# Mutating a nanobody against a DUF6318 protein

The target is a DUF6318 domain-containing protein from Actinomyces, and the binder is a nanobody of 118 residues.

Target sequence: MDEQTPEGAIATAEYLLSLIPYISATGDLSLWQEHTEDSGCVFCQSVTDNTNSLHAQGGWEEIWNTNVTQSGYADPEQGYHYSRVDLVFDHDAVYRYDGSGSDPQVYEAQTQKMMTFALIYRDGQWLLGEAEVYEEDQ

Starting nanobody: QVQLQESGGGLVQAGGSLRLSCAASGSNFSTYPVGWYRQAPGKEREFVAAIFLADITRYADSVKGRFTISRDNAKNTVYLQMNSLKPEDTAVYYCAVRGIRKLEQDYWGQGTQVTVSS

Predicted complex (target, then binder):
Amino acid sequence: MDEQTPEGAIATAEYLLSLIPYISATGDLSLWQEHTEDSGCVFCQSVTDNTNSLHAQGGWEEIWNTNVTQSGYADPEQGYHYSRVDLVFDHDAVYRYDGSGSDPQVYEAQTQKMMTFALIYRDGQWLLGEAEVYEEDQ
Amino acid sequence: QVQLQESGGGLVQAGGSLRLSCAASGSNFSTYPVGWYRQAPGKEREFVAAIFLADITRYADSVKGRFTISRDNAKNTVYLQMNSLKPEDTAVYYCAVRGIRKLEQDYWGQGTQVTVSS
Repeated sequence: MDEQTPEGAIATAEYLLSLIPYISATGDLSLWQEHTEDSGCVFCQSVTDNTNSLHAQGGWEEIWNTNVTQSGYADPEQGYHYSRVDLVFDHDAVYRYDGSGSDPQVYEAQTQKMMTFALIYRDGQWLLGEAEVYEEDQ
Repeated sequence: QVQLQESGGGLVQAGGSLRLSCAASGSNFSTYPVGWYRQAPGKEREFVAAIFLADITRYADSVKGRFTISRDNAKNTVYLQMNSLKPEDTAVYYCAVRGIRKLEQDYWGQGTQVTVSS
């Protein structure tokens, strides 16, 4: 959703989350890059580097699904420029093929994972400035 | 500028309870994600609990079921209720507002000592 509203920001974060399996399966970063800032996003750079490295060696992931179960939004506080969206989601097991012909690396299905998205509204759309996967133990 | 102040620490016997408070000035604290962390002498600071947007909560495994994080909007304060305390819970407890990496500054309180005697 491209409206400058909390709901539009949440919808953008959900869309970005849904793109991660697509990127890993196809190597196609174009849709992701349409919704991210040009620079300054460490998470975005990591996605780009990991995707390009995997696909350059002939690897890929089987497509996997996410299911968002909770979401929250906050406007920027004074001195901050980005809105914050937190998403809680489940995801399926991830099967990653490294391109060697070996059996896939399997990453177990997860429940109640959380990601935080820093989003800024610019030129009629929300753009990702940064994201983090929340790690419960640290 | 956000400033955080912890209170409610002290000496308590094993099995006892304490309630820590984290009060903020300079922003509407009740709509902002807040975490509790602790550091025992000679150890690294570790995560304890957090309250996020829409009152989503997370707990370290070591405190789950014993500690409860909550928010009181009227007092602009976040609480950590600590029950069934153990000597291994002894530490300085810090509240923090954690910014997303590289884009936003972290804000930390000065800490409050919790000591659990056996």

All structures here are predictions, and each mutation's effect is computed at the modelled interface rather than measured. Numbering runs sequentially along each chain, without an antibody scheme, and mutations are always in the binder.

The nanobody sits across the target's strands and neighboring loops. In CDR1, Tyr32 rests on target Glu77 and Tyr80, and Pro33 on target Arg84. CDR2 lays Phe52, Leu53 and Ile56 over a surface that includes target Asp86, Val88 and Met114. In CDR3, Ile100, Arg101 and Leu103 gather around target Glu130.

Each variant is made from, and compared with, the working design: the best so far, initially the starting nanobody.

## P33D and L53E

Binder Pro33 lies against target Arg84, while binder Leu53 covers target Gly72, Tyr73, Ala74, Arg84 and Asp86. Making both acidic is predicted to destabilize the complex greatly, and the pair is dropped.

No reliable pose emerges. Target Arg84 might seem to invite an acid, but Asp86 is close by, so repulsion and the cost of burying charge are plausible causes.

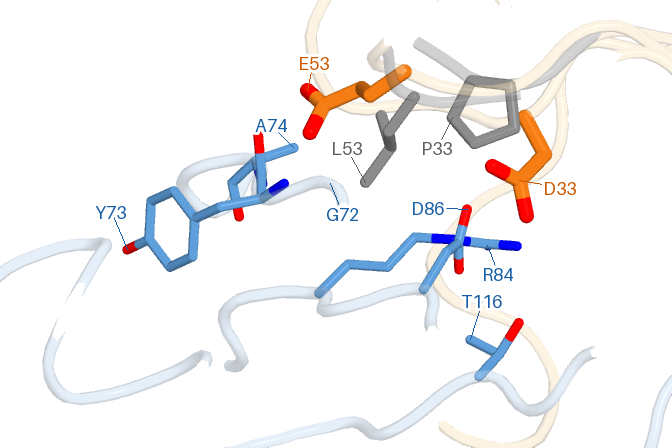
L53E and P33D laid onto the earlier pose near target Arg84 and Asp86, with old side chains gray, new ones orange and target residues blue. Dashes in these pictures mark polar contacts in a single prediction; some don't hold up in repeat predictions, and the text doesn't count them.

## L53G and I100L

This variant removes the Leu53 side chain and changes the branching of binder Ile100, which touches target Thr116, Ala118 and Glu130 through Glu132. The combination is computed to be unfavorable and is set aside.

The binder's placement is uncertain. Glycine may leave a gap over the target's strands, though the two effects cannot be separated here.

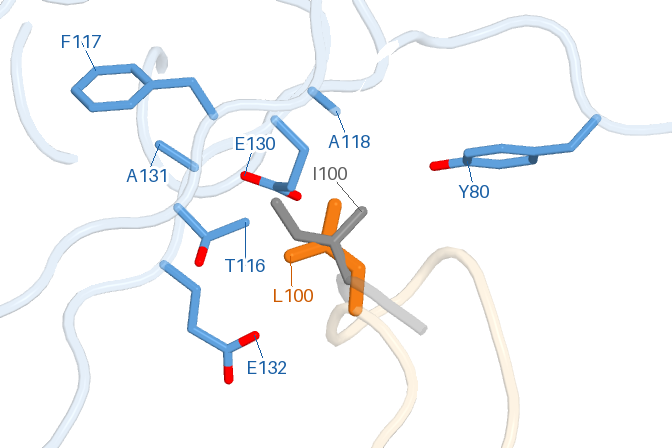
I100L beside target Thr116, Ala118, Glu130 and Glu132.

## A54G

Binder Ala54 only grazes target Ser71 and Gly72. Removing its methyl group leaves predicted stability about the same, so the working design keeps alanine.

Glycine grazes the same residues, and the backbone of binder Leu53 gains a hydrogen bond to target Asp86. The methyl appears to contribute little.

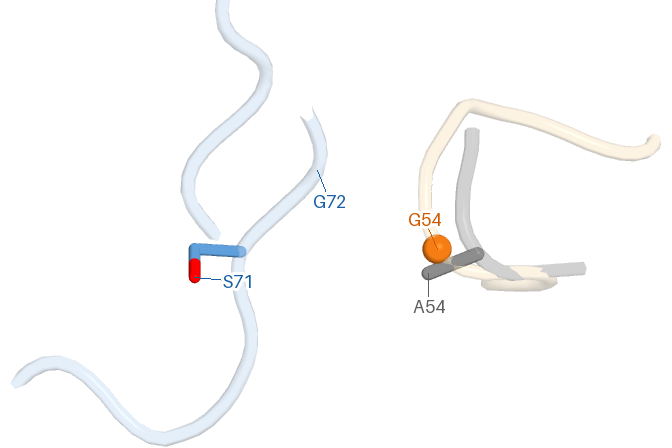
A54G next to target Ser71 and Gly72.

## F52M and Y107V

Binder Phe52 sits against target Met114 and Tyr134, whereas binder Tyr107 just brushes target Tyr80. Replacing them is computed to be strongly unfavorable, and neither mutation is kept.

There is no dependable pose to inspect. Losing the flat, rigid Phe52 ring is a reasonable suspect, but Y107V could also disturb CDR3.

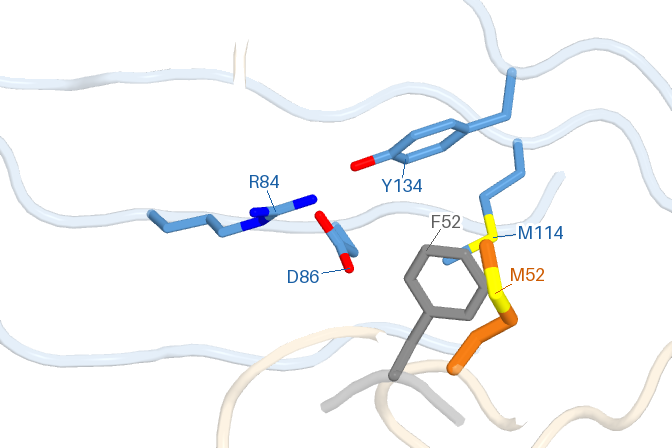
F52M among target Arg84, Asp86, Met114 and Tyr134.

## Y59M and K102Y

Binder Tyr59 has marginal contact with target Glu136, and binder Lys102 leans on target Val42. Together the mutations are predicted to destabilize the complex and are discarded.

The model settles on no clear arrangement. One possibility is that CDR3 misses a positive charge facing this acidic target.

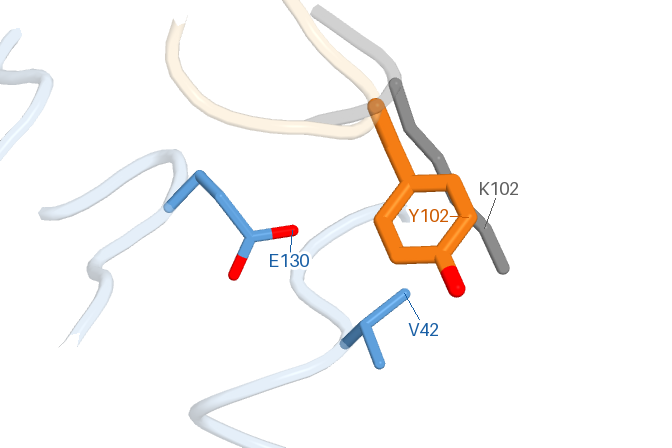
K102Y near target Val42 and Glu130.

## I56R

Binder Ile56 fits against target Gln70, Val88 and Met114. Arginine here is computed to be unfavorable, so isoleucine stays.

The arginine reaches target Gln112 and hydrogen-bonds to its backbone. The pose shifts, separating binder Pro33 from target Arg84. The new polar contact apparently cannot make up for leaving a largely nonpolar patch.

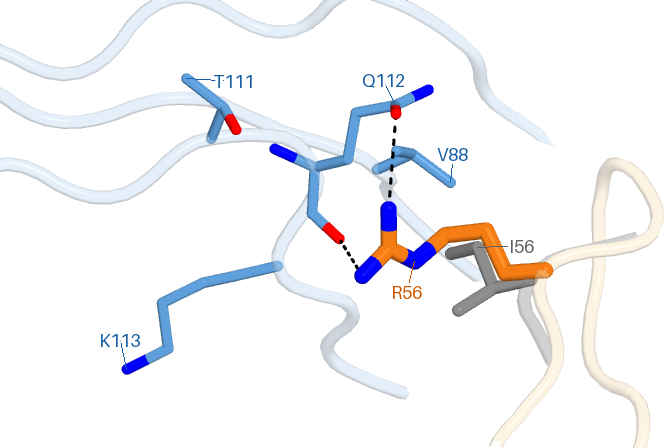
I56R near target Val88 and Gln112, with the old binder laid onto the new pose.

## Y59L and L103P

Binder Tyr59 skims target Glu136, while binder Leu103 contacts target Tyr82 and Glu130. This pair is predicted to destabilize the complex and is not carried forward.

Leu59 remains peripheral, and Pro103 meets target Tyr80 instead of leucine's partners. Binder Arg101 loses its hydrogen bond to the target Ala131 backbone. Proline restricts backbone geometry and may reshape the loop.

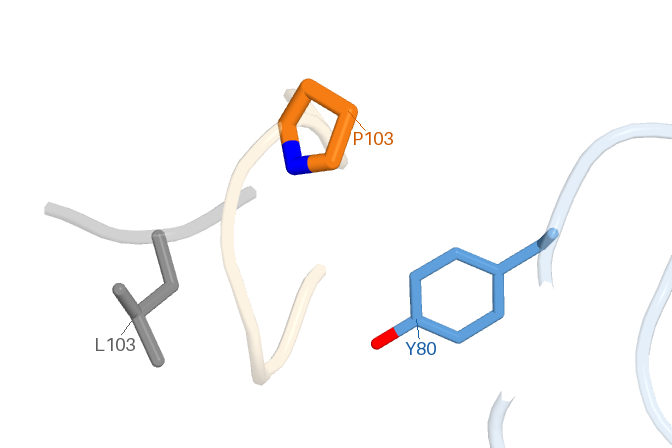
L103P beside target Tyr80, with the old binder superposed on the new pose.

## Y32R and L53T

Binder Tyr32 touches target Glu77 and Tyr80, and binder Leu53 spans the surface from target Gly72 to Asp86. The mutations are predicted to stabilize the complex, and both enter the working design.

Arg32 forms a salt bridge with target Glu77. Thr53 keeps leucine's partners while hydrogen-bonding to the target Gly72 backbone and, through both side chain and backbone, to target Asp86. Binder Phe52 also gains contact with Asp86, and binder Glu104 pairs with target Arg84. Both new residues seem suited to their polar surroundings, although neither is tested alone.

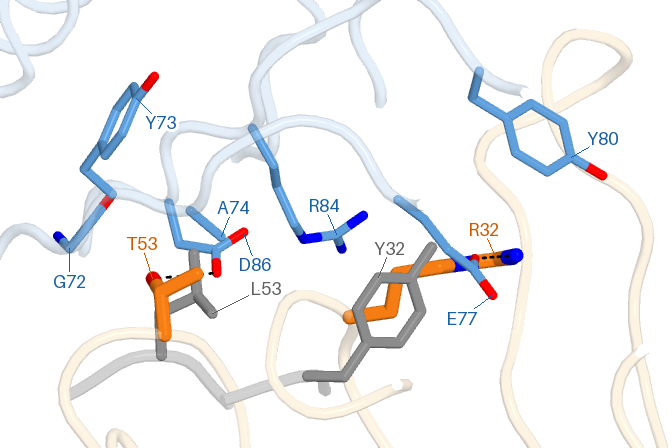
L53T and Y32R with target Gly72, Glu77, Tyr80 and Asp86.

## F52D

Binder Phe52 now contacts target Asp86 as well as Met114 and Tyr134. Aspartate is predicted to destabilize the complex severely, and phenylalanine is retained.

No trustworthy pose results. This single mutation removes a broad nonpolar surface and would put an acid near target Asp86, both likely penalties.

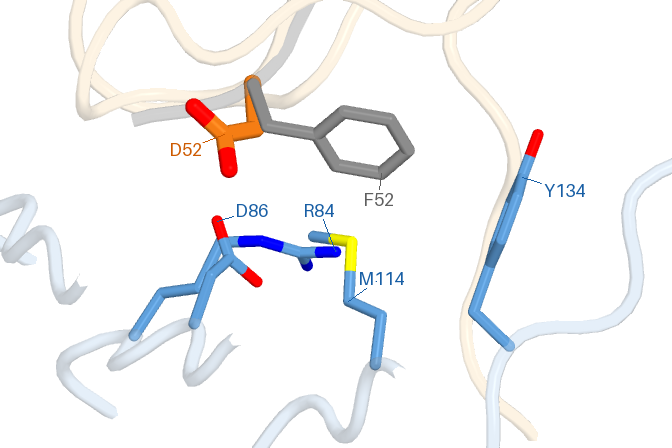
F52D laid onto the earlier pose, near target Asp86, Met114 and Tyr134.

## I56L and L103I

Two binder residues become their isomers: Ile56, on target Gln70, Val88 and Met114, and Leu103, on target Tyr82 and Glu130. The exchange is computed to be unfavorable and is rejected.

Leu56 loses target Met114, and Ile103 moves to target Arg84 and Ala118. Binder Thr53 also loses its bond to target Gly72. Branching alone may be enough to alter how the loops sit.

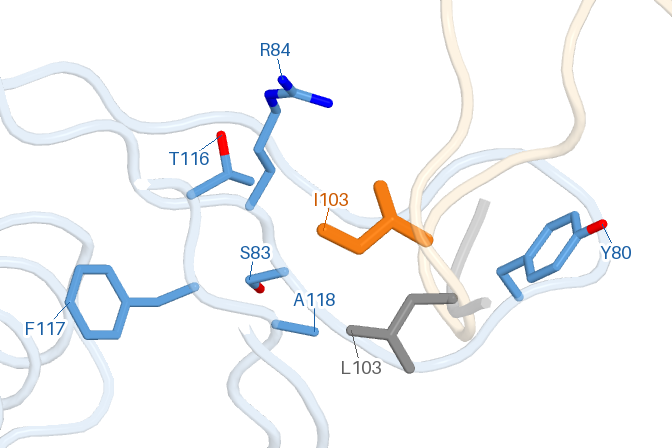
L103I near target Arg84 and Ala118, with the old binder laid onto the new pose.

## I100V and L103K

Binder Ile100 reaches from target Thr116 and Ala118 to Glu132, and binder Leu103 rests on target Tyr82 and Glu130. Shortening one and charging the other is predicted to destabilize the complex, so both stay as they were.

Val100 keeps only target Glu132, and Lys103 finds no lasting partner despite the nearby acids. Lost nonpolar packing is the likely cost.

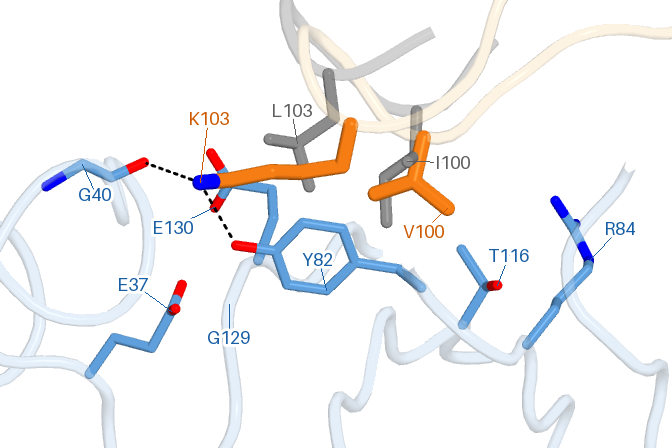
I100V and L103K with target Tyr82, Thr116 and Glu130.

## A54L and I100Y

This variant enlarges binder Ala54, at the edge of target Ser71 and Gly72, and binder Ile100, whose partners include target Thr116 and Ala118. The result is computed to be unfavorable and is not kept.

Leu54 meets target Ser71. Tyr100 hydrogen-bonds to the backbone of target Ala131 and Glu132 but leaves Thr116 and Ala118, while binder Thr53 loses its bond to target Gly72. The extra bulk may displace more useful contacts than it creates.

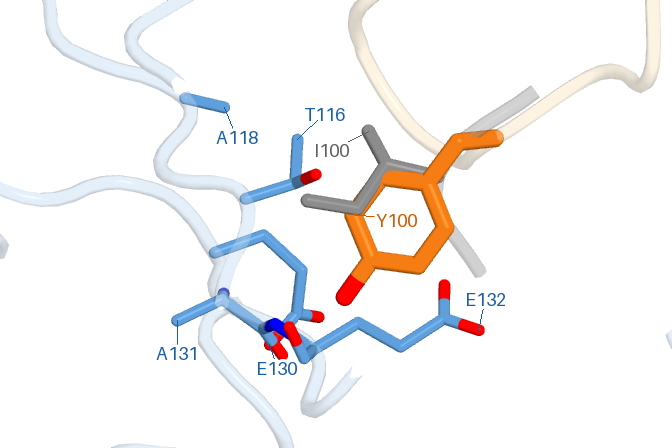
I100Y among target Thr116, Ala118, Ala131 and Glu132.

## A54R and I56K

Positive charges replace binder Ala54, lightly touching target Ser71 and Gly72, and binder Ile56, seated on target Gln70, Val88 and Met114. The computed effect is highly unfavorable, and the working design stands.

The pose is unresolved. As with I56R, a long charged side chain probably suits this patch poorly, however acidic the target is overall, and Arg54 may add to the problem.

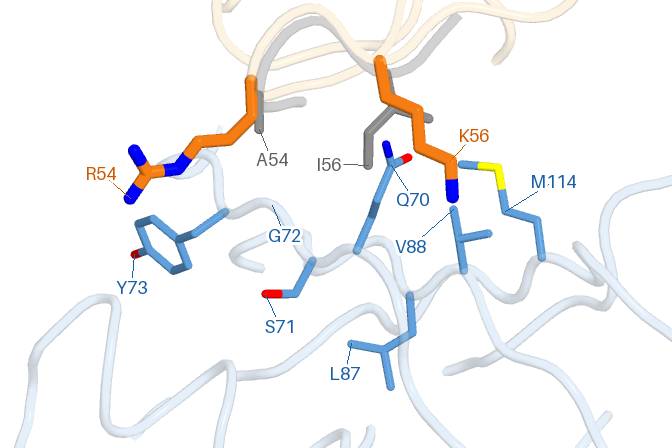
I56K and A54R placed on the earlier pose, near target Gln70, Ser71, Val88 and Met114.

## R32F and T53I

Binder Arg32 pairs with target Glu77, and binder Thr53 hydrogen-bonds to target Gly72 and Asp86. Nonpolar replacements are predicted to destabilize the complex and are dropped.

Phe32 and Ile53 still touch most of the same residues, but the salt bridge and hydrogen bonds disappear. This suggests that polar chemistry matters at one or both positions.

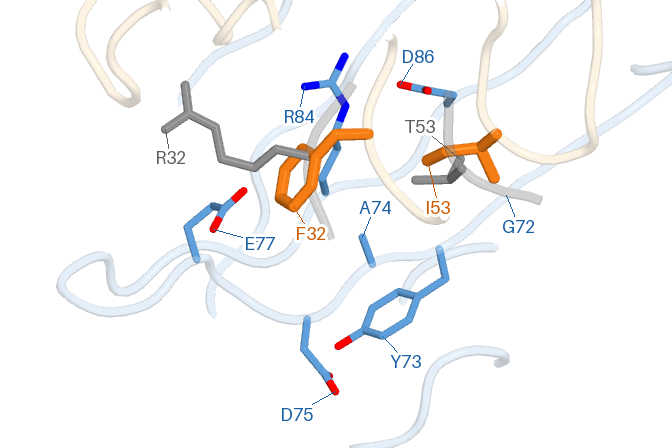
T53I and R32F with target Gly72, Glu77, Arg84 and Asp86.

## I56V and Y59F

This variant trims binder Ile56, on target Gln70, Val88 and Met114, and binder Tyr59, which hardly reaches target Glu136. The pair is computed to be roughly neutral and is not adopted.

In a shifted pose, Val56 keeps target Val88 and Phe59 has no consistent contact. Binder Thr53 loses target Gly72, while binder Lys102 gains a salt bridge to target Glu37. Gains and losses may cancel.

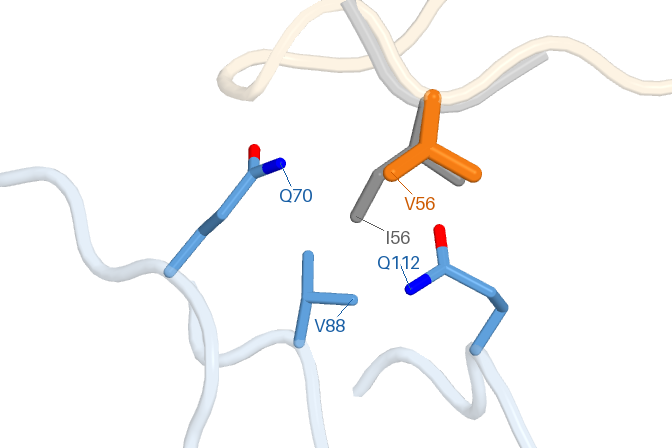
I56V near target Gln70, Val88 and Gln112, with the old binder overlaid on the new pose.

## F52Y and T53G

Binder Phe52, against target Asp86, Met114 and Tyr134, gains a hydroxyl, while binder Thr53, bonded to target Gly72 and Asp86, loses its side chain. This is predicted to destabilize the complex greatly, and neither change survives.

The pose shifts. Tyr52 holds target Met114 and Tyr134, but Gly53 makes no steady contact. Emptying position 53 is a plausible cause, though the added hydroxyl may contribute.

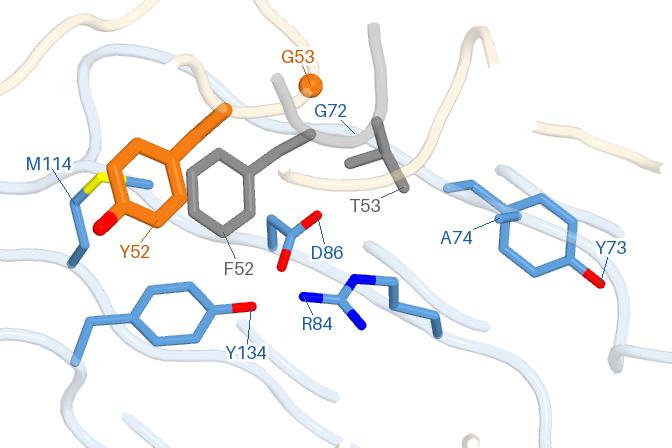
T53G and F52Y with target Gly72, Asp86, Met114 and Tyr134.

## A54G and I100L

Binder Ala54 brushes target Ser71 and Gly72, and binder Ile100 contacts target Thr116, Ala118 and Glu130 through Glu132. This combination is computed to be favorable, and both mutations join the working design.

Gly54 stays peripheral, Leu100 touches target Thr116, Glu130 and Glu132, and binder Ile56 gains target Asp86. These contacts do not clearly explain the gain. Earlier, A54G was neutral alone and I100L was unfavorable alongside L53G, so the accompanying mutations seem to matter.

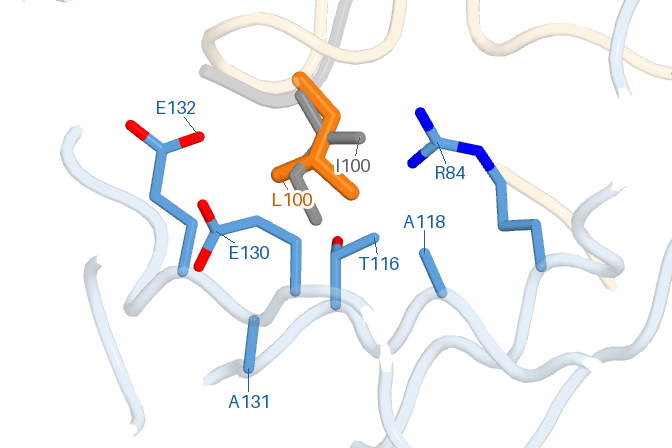
I100L with target Arg84, Thr116, Glu130 and Glu132.

## E104G

Binder Glu104 forms a salt bridge with target Arg84. Removing its side chain is predicted to stabilize the complex, and the mutation is carried forward.

Gly104 only grazes target Tyr80, but its neighbors rearrange. Binder Lys102 gains a salt bridge to target Glu37 and contact with target Tyr82. Binder Arg101 trades a hydrogen bond to the target backbone at Ala131 for one at Gly40, and binder Arg32 no longer lies close to the like-charged target Arg84. Glycine may let CDR3 settle while removing an acid facing an acidic target. The Glu37 bridge also appears in unfavorable variants, so it is unlikely to be the whole explanation.

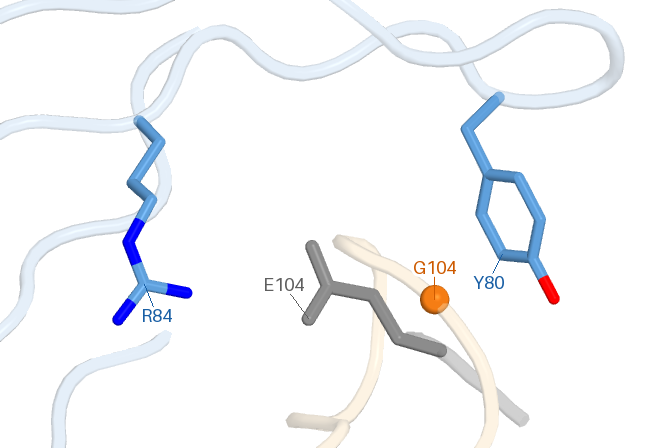
E104G beside target Tyr80 and Arg84.

## The resulting design

The best design overall carries Y32R, L53T, A54G, I100L and E104G. Together they are predicted to stabilize the complex greatly relative to the start, and the interface is modelled with confidence.

Final nanobody: QVQLQESGGGLVQAGGSLRLSCAASGSNFSTRPVGWYRQAPGKEREFVAAIFTGDITRYADSVKGRFTISRDNAKNTVYLQMNSLKPEDTAVYYCAVRGLRKLGQDYWGQGTQVTVSS

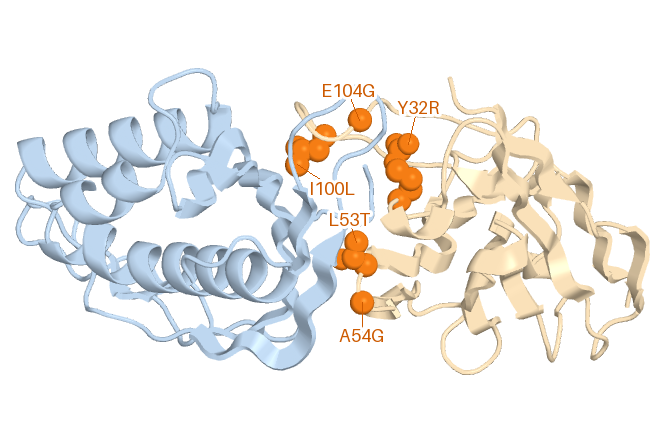
The whole final complex, with the target pale blue, the binder pale orange and side chains that differ from the start as orange spheres.

## What this target wants from a binder

The predictions favor polar groups with specific partners. Binder Arg32 pairs with target Glu77, and the small, hydroxyl-bearing Thr53 bonds to target Gly72 and Asp86, with the evidence supporting them as a pair. Beside them, the models prefer phenylalanine at binder position 52, over target Met114 and Tyr134, and a beta-branched nonpolar residue at 56, over target Val88. Binder position 54 fares best when small.

In CDR3, the favored arrangement has leucines at 100 and 103, covering target Thr116 and Tyr82 respectively. Binder Arg101 and Lys102 supply positive charge to target Glu130 and Glu37, and glycine is preferred to glutamate at binder position 104.

The predictions argue against aspartate at binder position 52 and positive charge at 56. Paired mutations also cast doubt on acids at 33 and 53, glycine at 53, valine or tyrosine at 100, and proline or lysine at 103. A new hydrogen bond or salt bridge is no assurance of better predicted binding, especially when it comes at the expense of the CDR2 contacts across the target's strands.